The target was an archaeal DUF2175 domain-containing protein.

Target sequence: MSTRWSCAICSRQIAWSELFTFYSKGAVHFTCFKETTISKDKSDEVKVLLDALEHELKMIVAYKGYITMVKNDDAKRLLEENEKDAEKHAALLTKLIDRHVMQG

Starting binder: QKFKIDYQKYIHLGWSPALADMVQYLIELGDKGVSPEKIEKYLDKLMEMKDKDSFELWKRIEENPEEVFEELEKLVNQ

All structures and effects here were computed, not measured, with each outcome drawn from a comparison of predicted interfaces.

The first variant, S16R, was predicted to bind more weakly than the starting design. Ser16, in a binder loop, had only grazed the target's Trp16 and Lys64. The arginine version could not be placed reliably on the target, so there were no contacts to explain the loss.

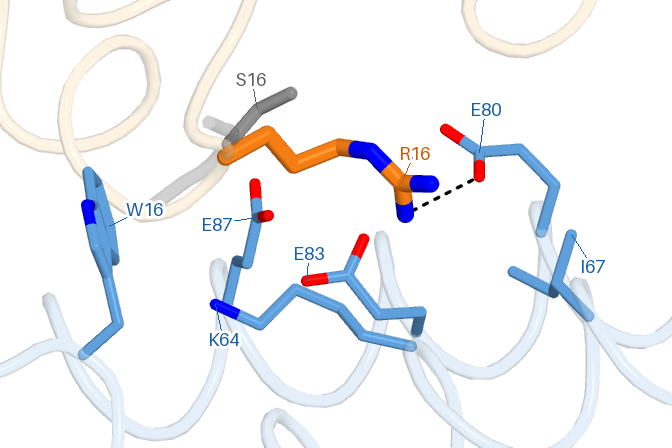
S16R near target Trp16, Lys64 and Glu83, with the old side chain in gray, the new one in orange and target residues in blue. In every panel, a dashed line is a polar contact in that particular model; the text goes by what most predictions agree on, which may be fewer bonds.

I11G+H12L+W58N was expected to be a much stronger binder and became the current lead. In helix 1, Ile11 had rested against target Phe22 and Ala91, whereas glycine just brushed Phe22. Leu12 kept the histidine's contact with target Glu87 and exchanged Lys88 for Ala91. In helix 4, Asn58 replaced the tryptophan's contact with target Ile67 with a hydrogen bond to Glu80. This variant alone could not show which substitution mattered most.

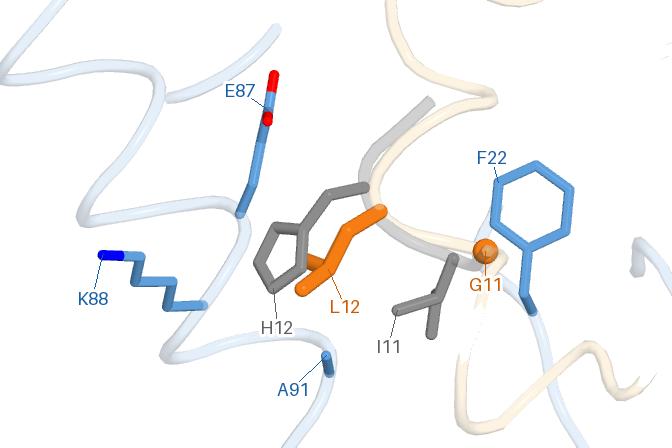
H12L and I11G beside target Phe22, Glu87, Lys88 and Ala91.

L12Y tightened predicted binding and was carried forward. Where leucine had touched target Glu87 and Ala91, tyrosine lay against Lys84, Glu87 and Lys88, and binder Asp51 gained a salt bridge to that last lysine. A broad ring with a polar tip may suit these long, charged side chains.

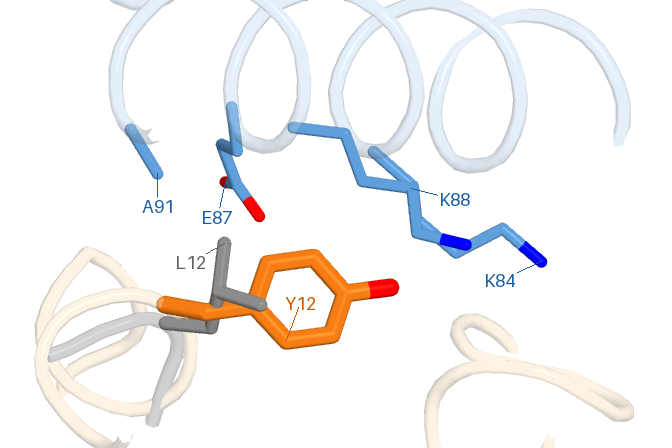
L12Y with target Lys84, Glu87, Lys88 and Ala91.

With K50E, in helix 3, the design was predicted to bind more weakly than the current lead. Lys50 had formed a salt bridge with target Glu87 and a backbone hydrogen bond with Lys84. Glutamate gave up both for a salt bridge to Lys84, while binder Tyr12 lost contact with both target residues. The new charge pair apparently did not cover the cost.

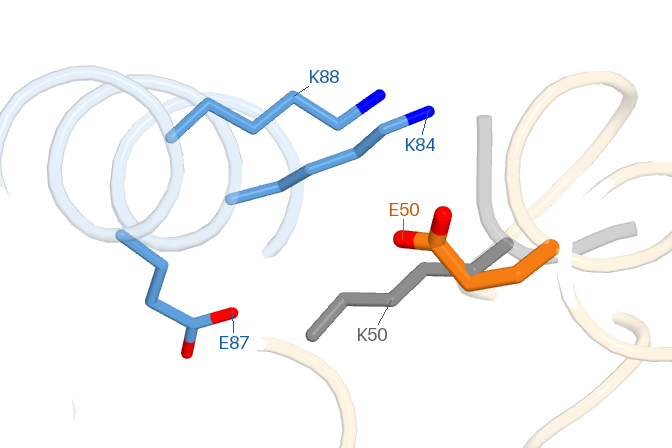
K50E among target Lys84, Glu87 and Lys88.

Y7R+Q8H+K50R was expected to be a far weaker binder. Arg7 lost the tyrosine's contact with target Phe22, although His8 still hydrogen-bonded to target Asp98 and Arg50 preserved the lysine's interactions. Binder Tyr12 also came away from its partners. Lost aromatic packing was a plausible cause, but no single substitution could be blamed.

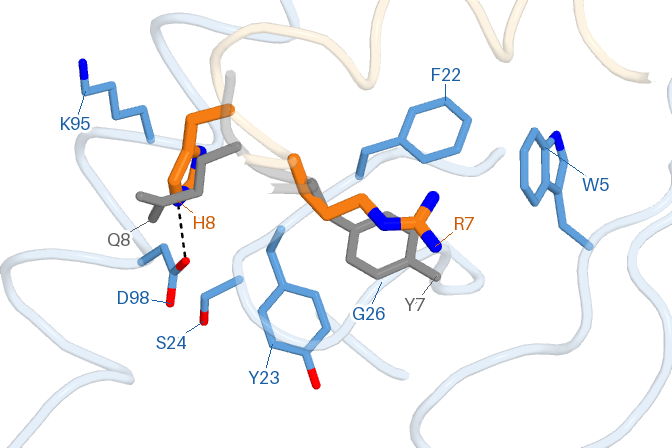
Q8H and Y7R near target Phe22, Tyr23, Gly26, Lys95 and Asp98.

Predicted binding was much weaker with G11Q. Glutamine reached target Phe22 and Ala91, as the original isoleucine had, while binder Ser54 and Glu56 lost their contacts with target Lys84 and Arg77. A side chain here may have altered how the binder sat, so that more local contact meant a poorer overall fit.

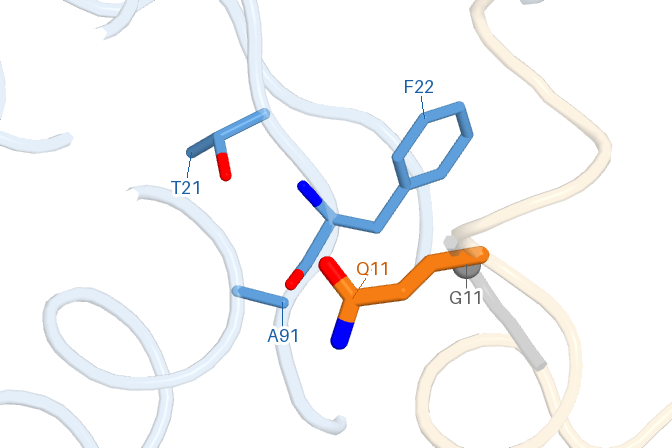
G11Q facing target Thr21, Phe22 and Ala91.

The variant S16F+E56D+K59Y was predicted to bind more weakly. Phe16 settled against target Lys64 and Glu83, making fuller contact than serine had. In helix 4, however, the shorter Asp56 lost the glutamate's salt bridge to target Arg77, and Tyr59 found no lasting partner where lysine had skimmed target Asp73. Their separate effects could not be untangled.

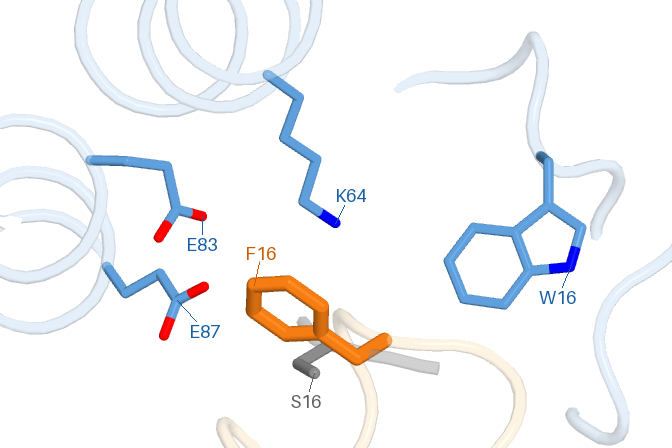
S16F with target Trp16, Lys64, Glu83 and Glu87.

G14A was expected to give a much weaker binder. Gly14, at the end of helix 1, had lightly touched the target's Trp5, Trp16, Phe20 and Phe22. Alanine pressed its methyl group against Trp5 and Phe22. That aromatic cluster may have left too little room, or the binder's turn may have needed a backbone shape that glycine adopts more easily.

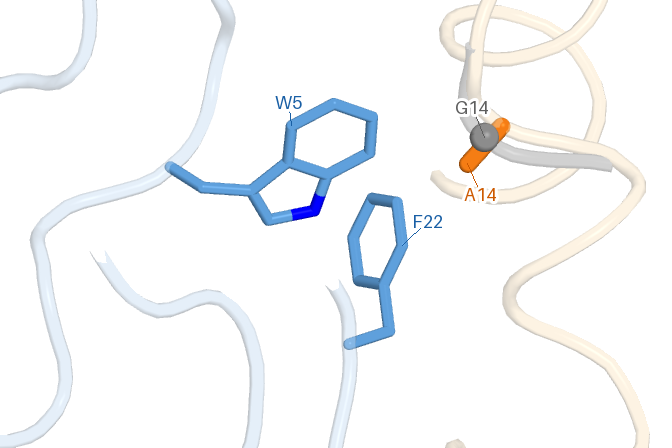
G14A next to target Trp5 and Phe22.

N58W restored the starting tryptophan, and the design was predicted to bind more weakly. The asparagine's hydrogen bond to target Glu80 disappeared, and the ring made no consistent contact in return. This reversal suggested that Asn58 had contributed to the earlier gain from I11G+H12L+W58N.

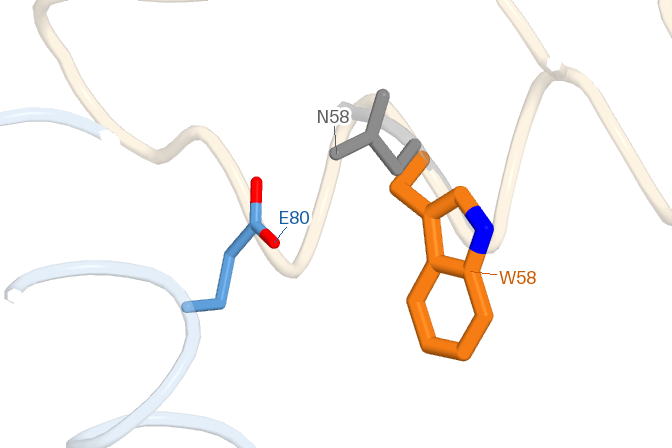
N58W and target Glu80.

A weaker binder was also expected from D51A, in helix 3. Alanine kept the backbone hydrogen bond to target Lys84 but could not reproduce the aspartate's salt bridge to Lys88, which pointed to a role for the negative charge.

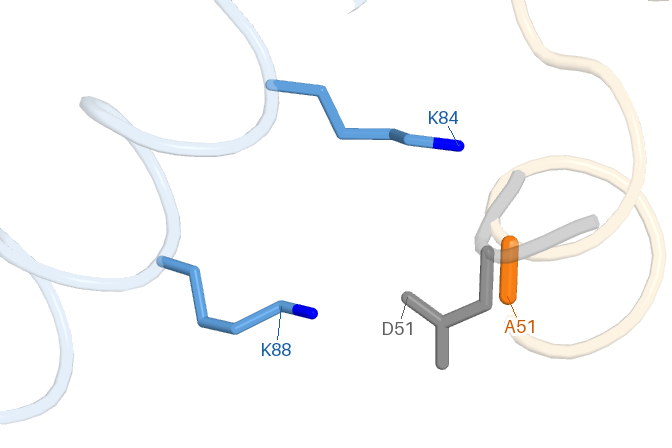
D51A beside target Lys84 and Lys88.

S54T left predicted binding about the same, and the current lead stayed in place. Ser54, in helix 4, had hydrogen-bonded to target Glu80 and, through its backbone, to Glu81. Threonine lost those bonds but nestled against both glutamates and still touched Lys84, perhaps an even trade.

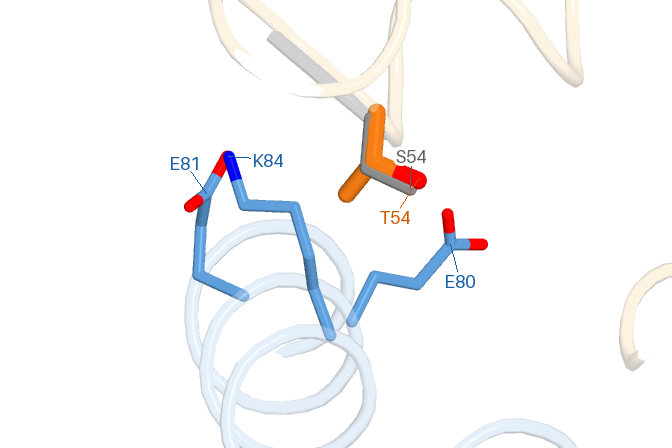
S54T with target Glu80, Glu81 and Lys84.

Q24F, in helix 2, was predicted to bind more tightly and became the current lead. Glutamine had contacted only target Arg4, while phenylalanine covered both Arg4 and Trp5. Around it, binder Tyr7 and Gly14 gained contacts with that tryptophan as Ala20 lost one, and binder Glu28 took over from Asp21 in pairing with the arginine. Aromatic rings sit well against both arginine and tryptophan, which may have outweighed the loss of binder Glu56's salt bridge to target Arg77.

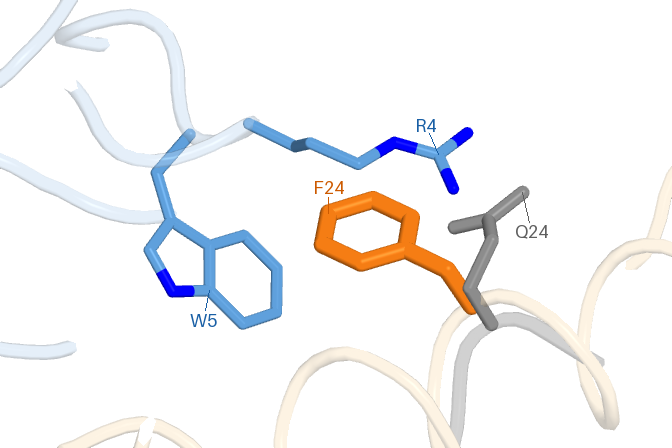
Q24F alongside target Arg4 and Trp5.

G14A, tried on this new background, was again predicted to bind much more weakly. Alanine met target Trp5 and Phe22 but lost the backbone hydrogen bond that glycine made to Trp5. The neighboring binder residue, Trp15, also lost its hydrogen bond to the backbone of target Phe20 and its contact with Ala90. Even one methyl group seemed enough to disturb this turn.

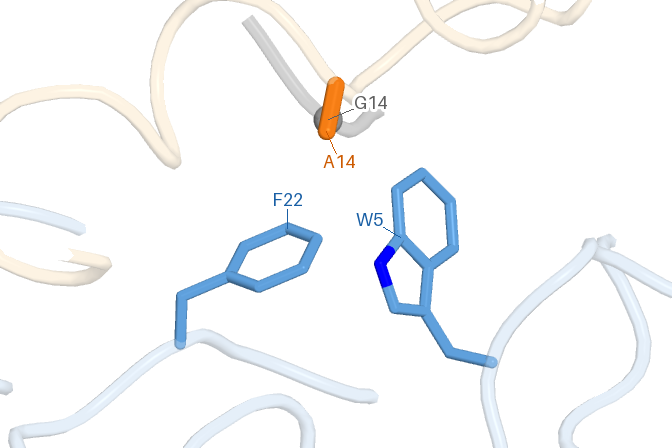
G14A in the Phe24 background, with target Trp5 and Phe22.

With P17Y, a far weaker binder was expected. Tyrosine retained the proline's contact with target Trp16 and added Met1, while binder Lys50 stopped leaning on target Lys84. These shifts did not readily explain so large a drop. Proline's rigid backbone may have helped to set the start of helix 2.

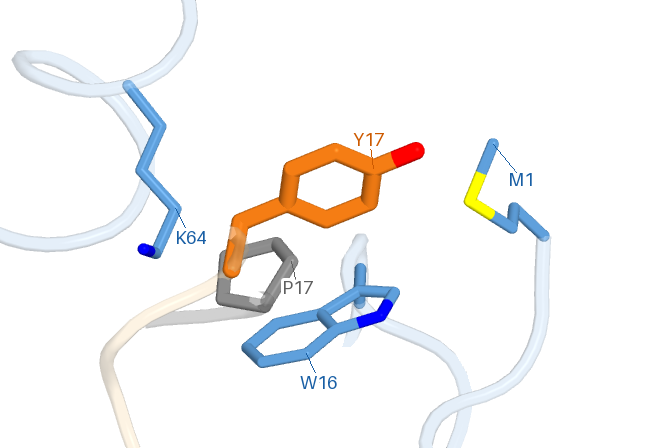
P17Y near target Met1, Trp16 and Lys64.

D51Q weakened predicted binding. Like alanine, glutamine held on to the backbone hydrogen bond with target Lys84 and lost the salt bridge to Lys88. Binder Lys50 also let go of target Lys84. With both a small and a polar neutral replacement falling short, charge looked like the useful feature of Asp51.

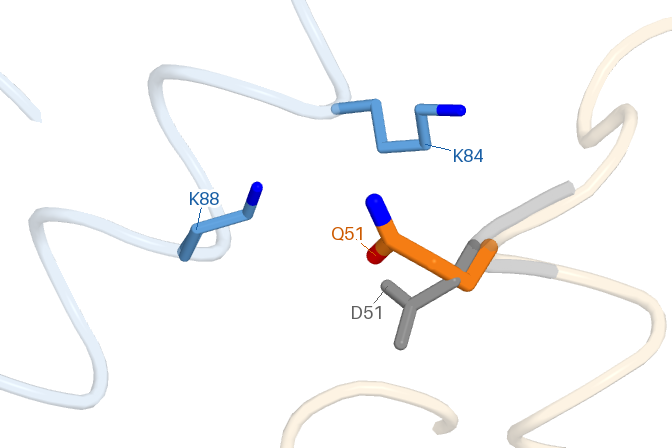
D51Q with target Lys84 and Lys88.

F55G was expected to bind about as tightly as the current lead and was not kept. The phenylalanine in helix 4 had spread across target Lys76, Arg77 and Glu80, whereas glycine hardly reached Glu80, and binder Asn58 lost its hydrogen bond there too. The contacts did not explain why these losses cost so little.

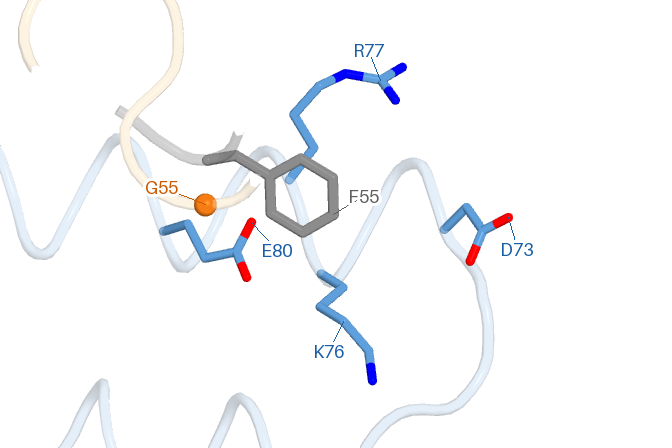
F55G opposite target Asp73, Lys76, Arg77 and Glu80.

S54N made little difference to predicted binding, so serine stayed. Asparagine kept the contact with target Lys84 and added hydrogen bonds to Glu81 and the backbone of Glu80. Binder Asn58 meanwhile lost its own bond to target Glu80, possibly offsetting the gain.

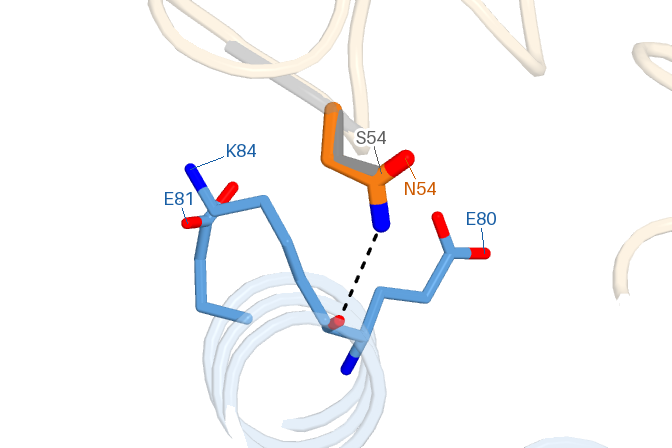
S54N among target Glu80, Glu81 and Lys84.

The best design overall carried I11G+H12Y+Q24F+W58N. Its interface was modelled with confidence, and it was predicted to bind much more tightly than the start.

Final binder: QKFKIDYQKYGYLGWSPALADMVFYLIELGDKGVSPEKIEKYLDKLMEMKDKDSFELNKRIEENPEEVFEELEKLVNQ

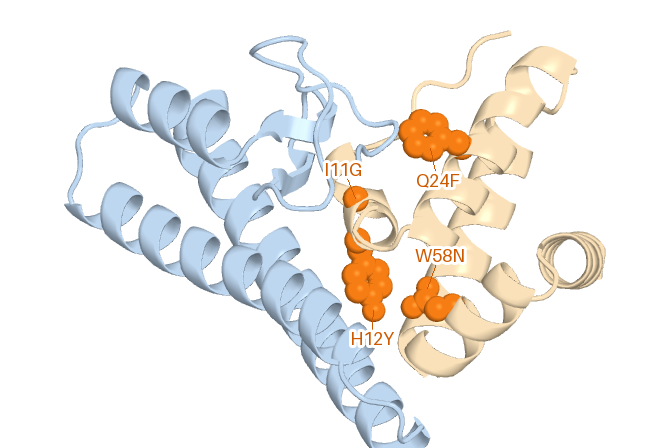
The final complex, with the target in pale blue, the binder in pale orange and side chains that differ from the start as orange spheres.

Against this target, the predictions favored aromatic side chains at selected binder positions: Tyr12 on the target's Lys84, Glu87 and Lys88, and Phe24 on its Arg4 and Trp5. Binder Trp15 was never substituted, but its broad contact with target Phe20, Phe22, Leu57 and Ile60 suggested a central anchor, probably supported by binder Tyr7. Along the target's charged helix, the preferred pairings were binder Lys50 with Glu87, binder Asp51 with Lys88, and binder Asn58 with Glu80. Binder positions 54 and 55 tolerated the substitutions tried.

The predictions also favored glycine at binder positions 11 and 14 and proline at 17, and gave no reason to replace Ser16. The changes to avoid were added bulk around the Trp15 loop, a reversed charge at position 50, a neutral residue at 51 and tryptophan at 58.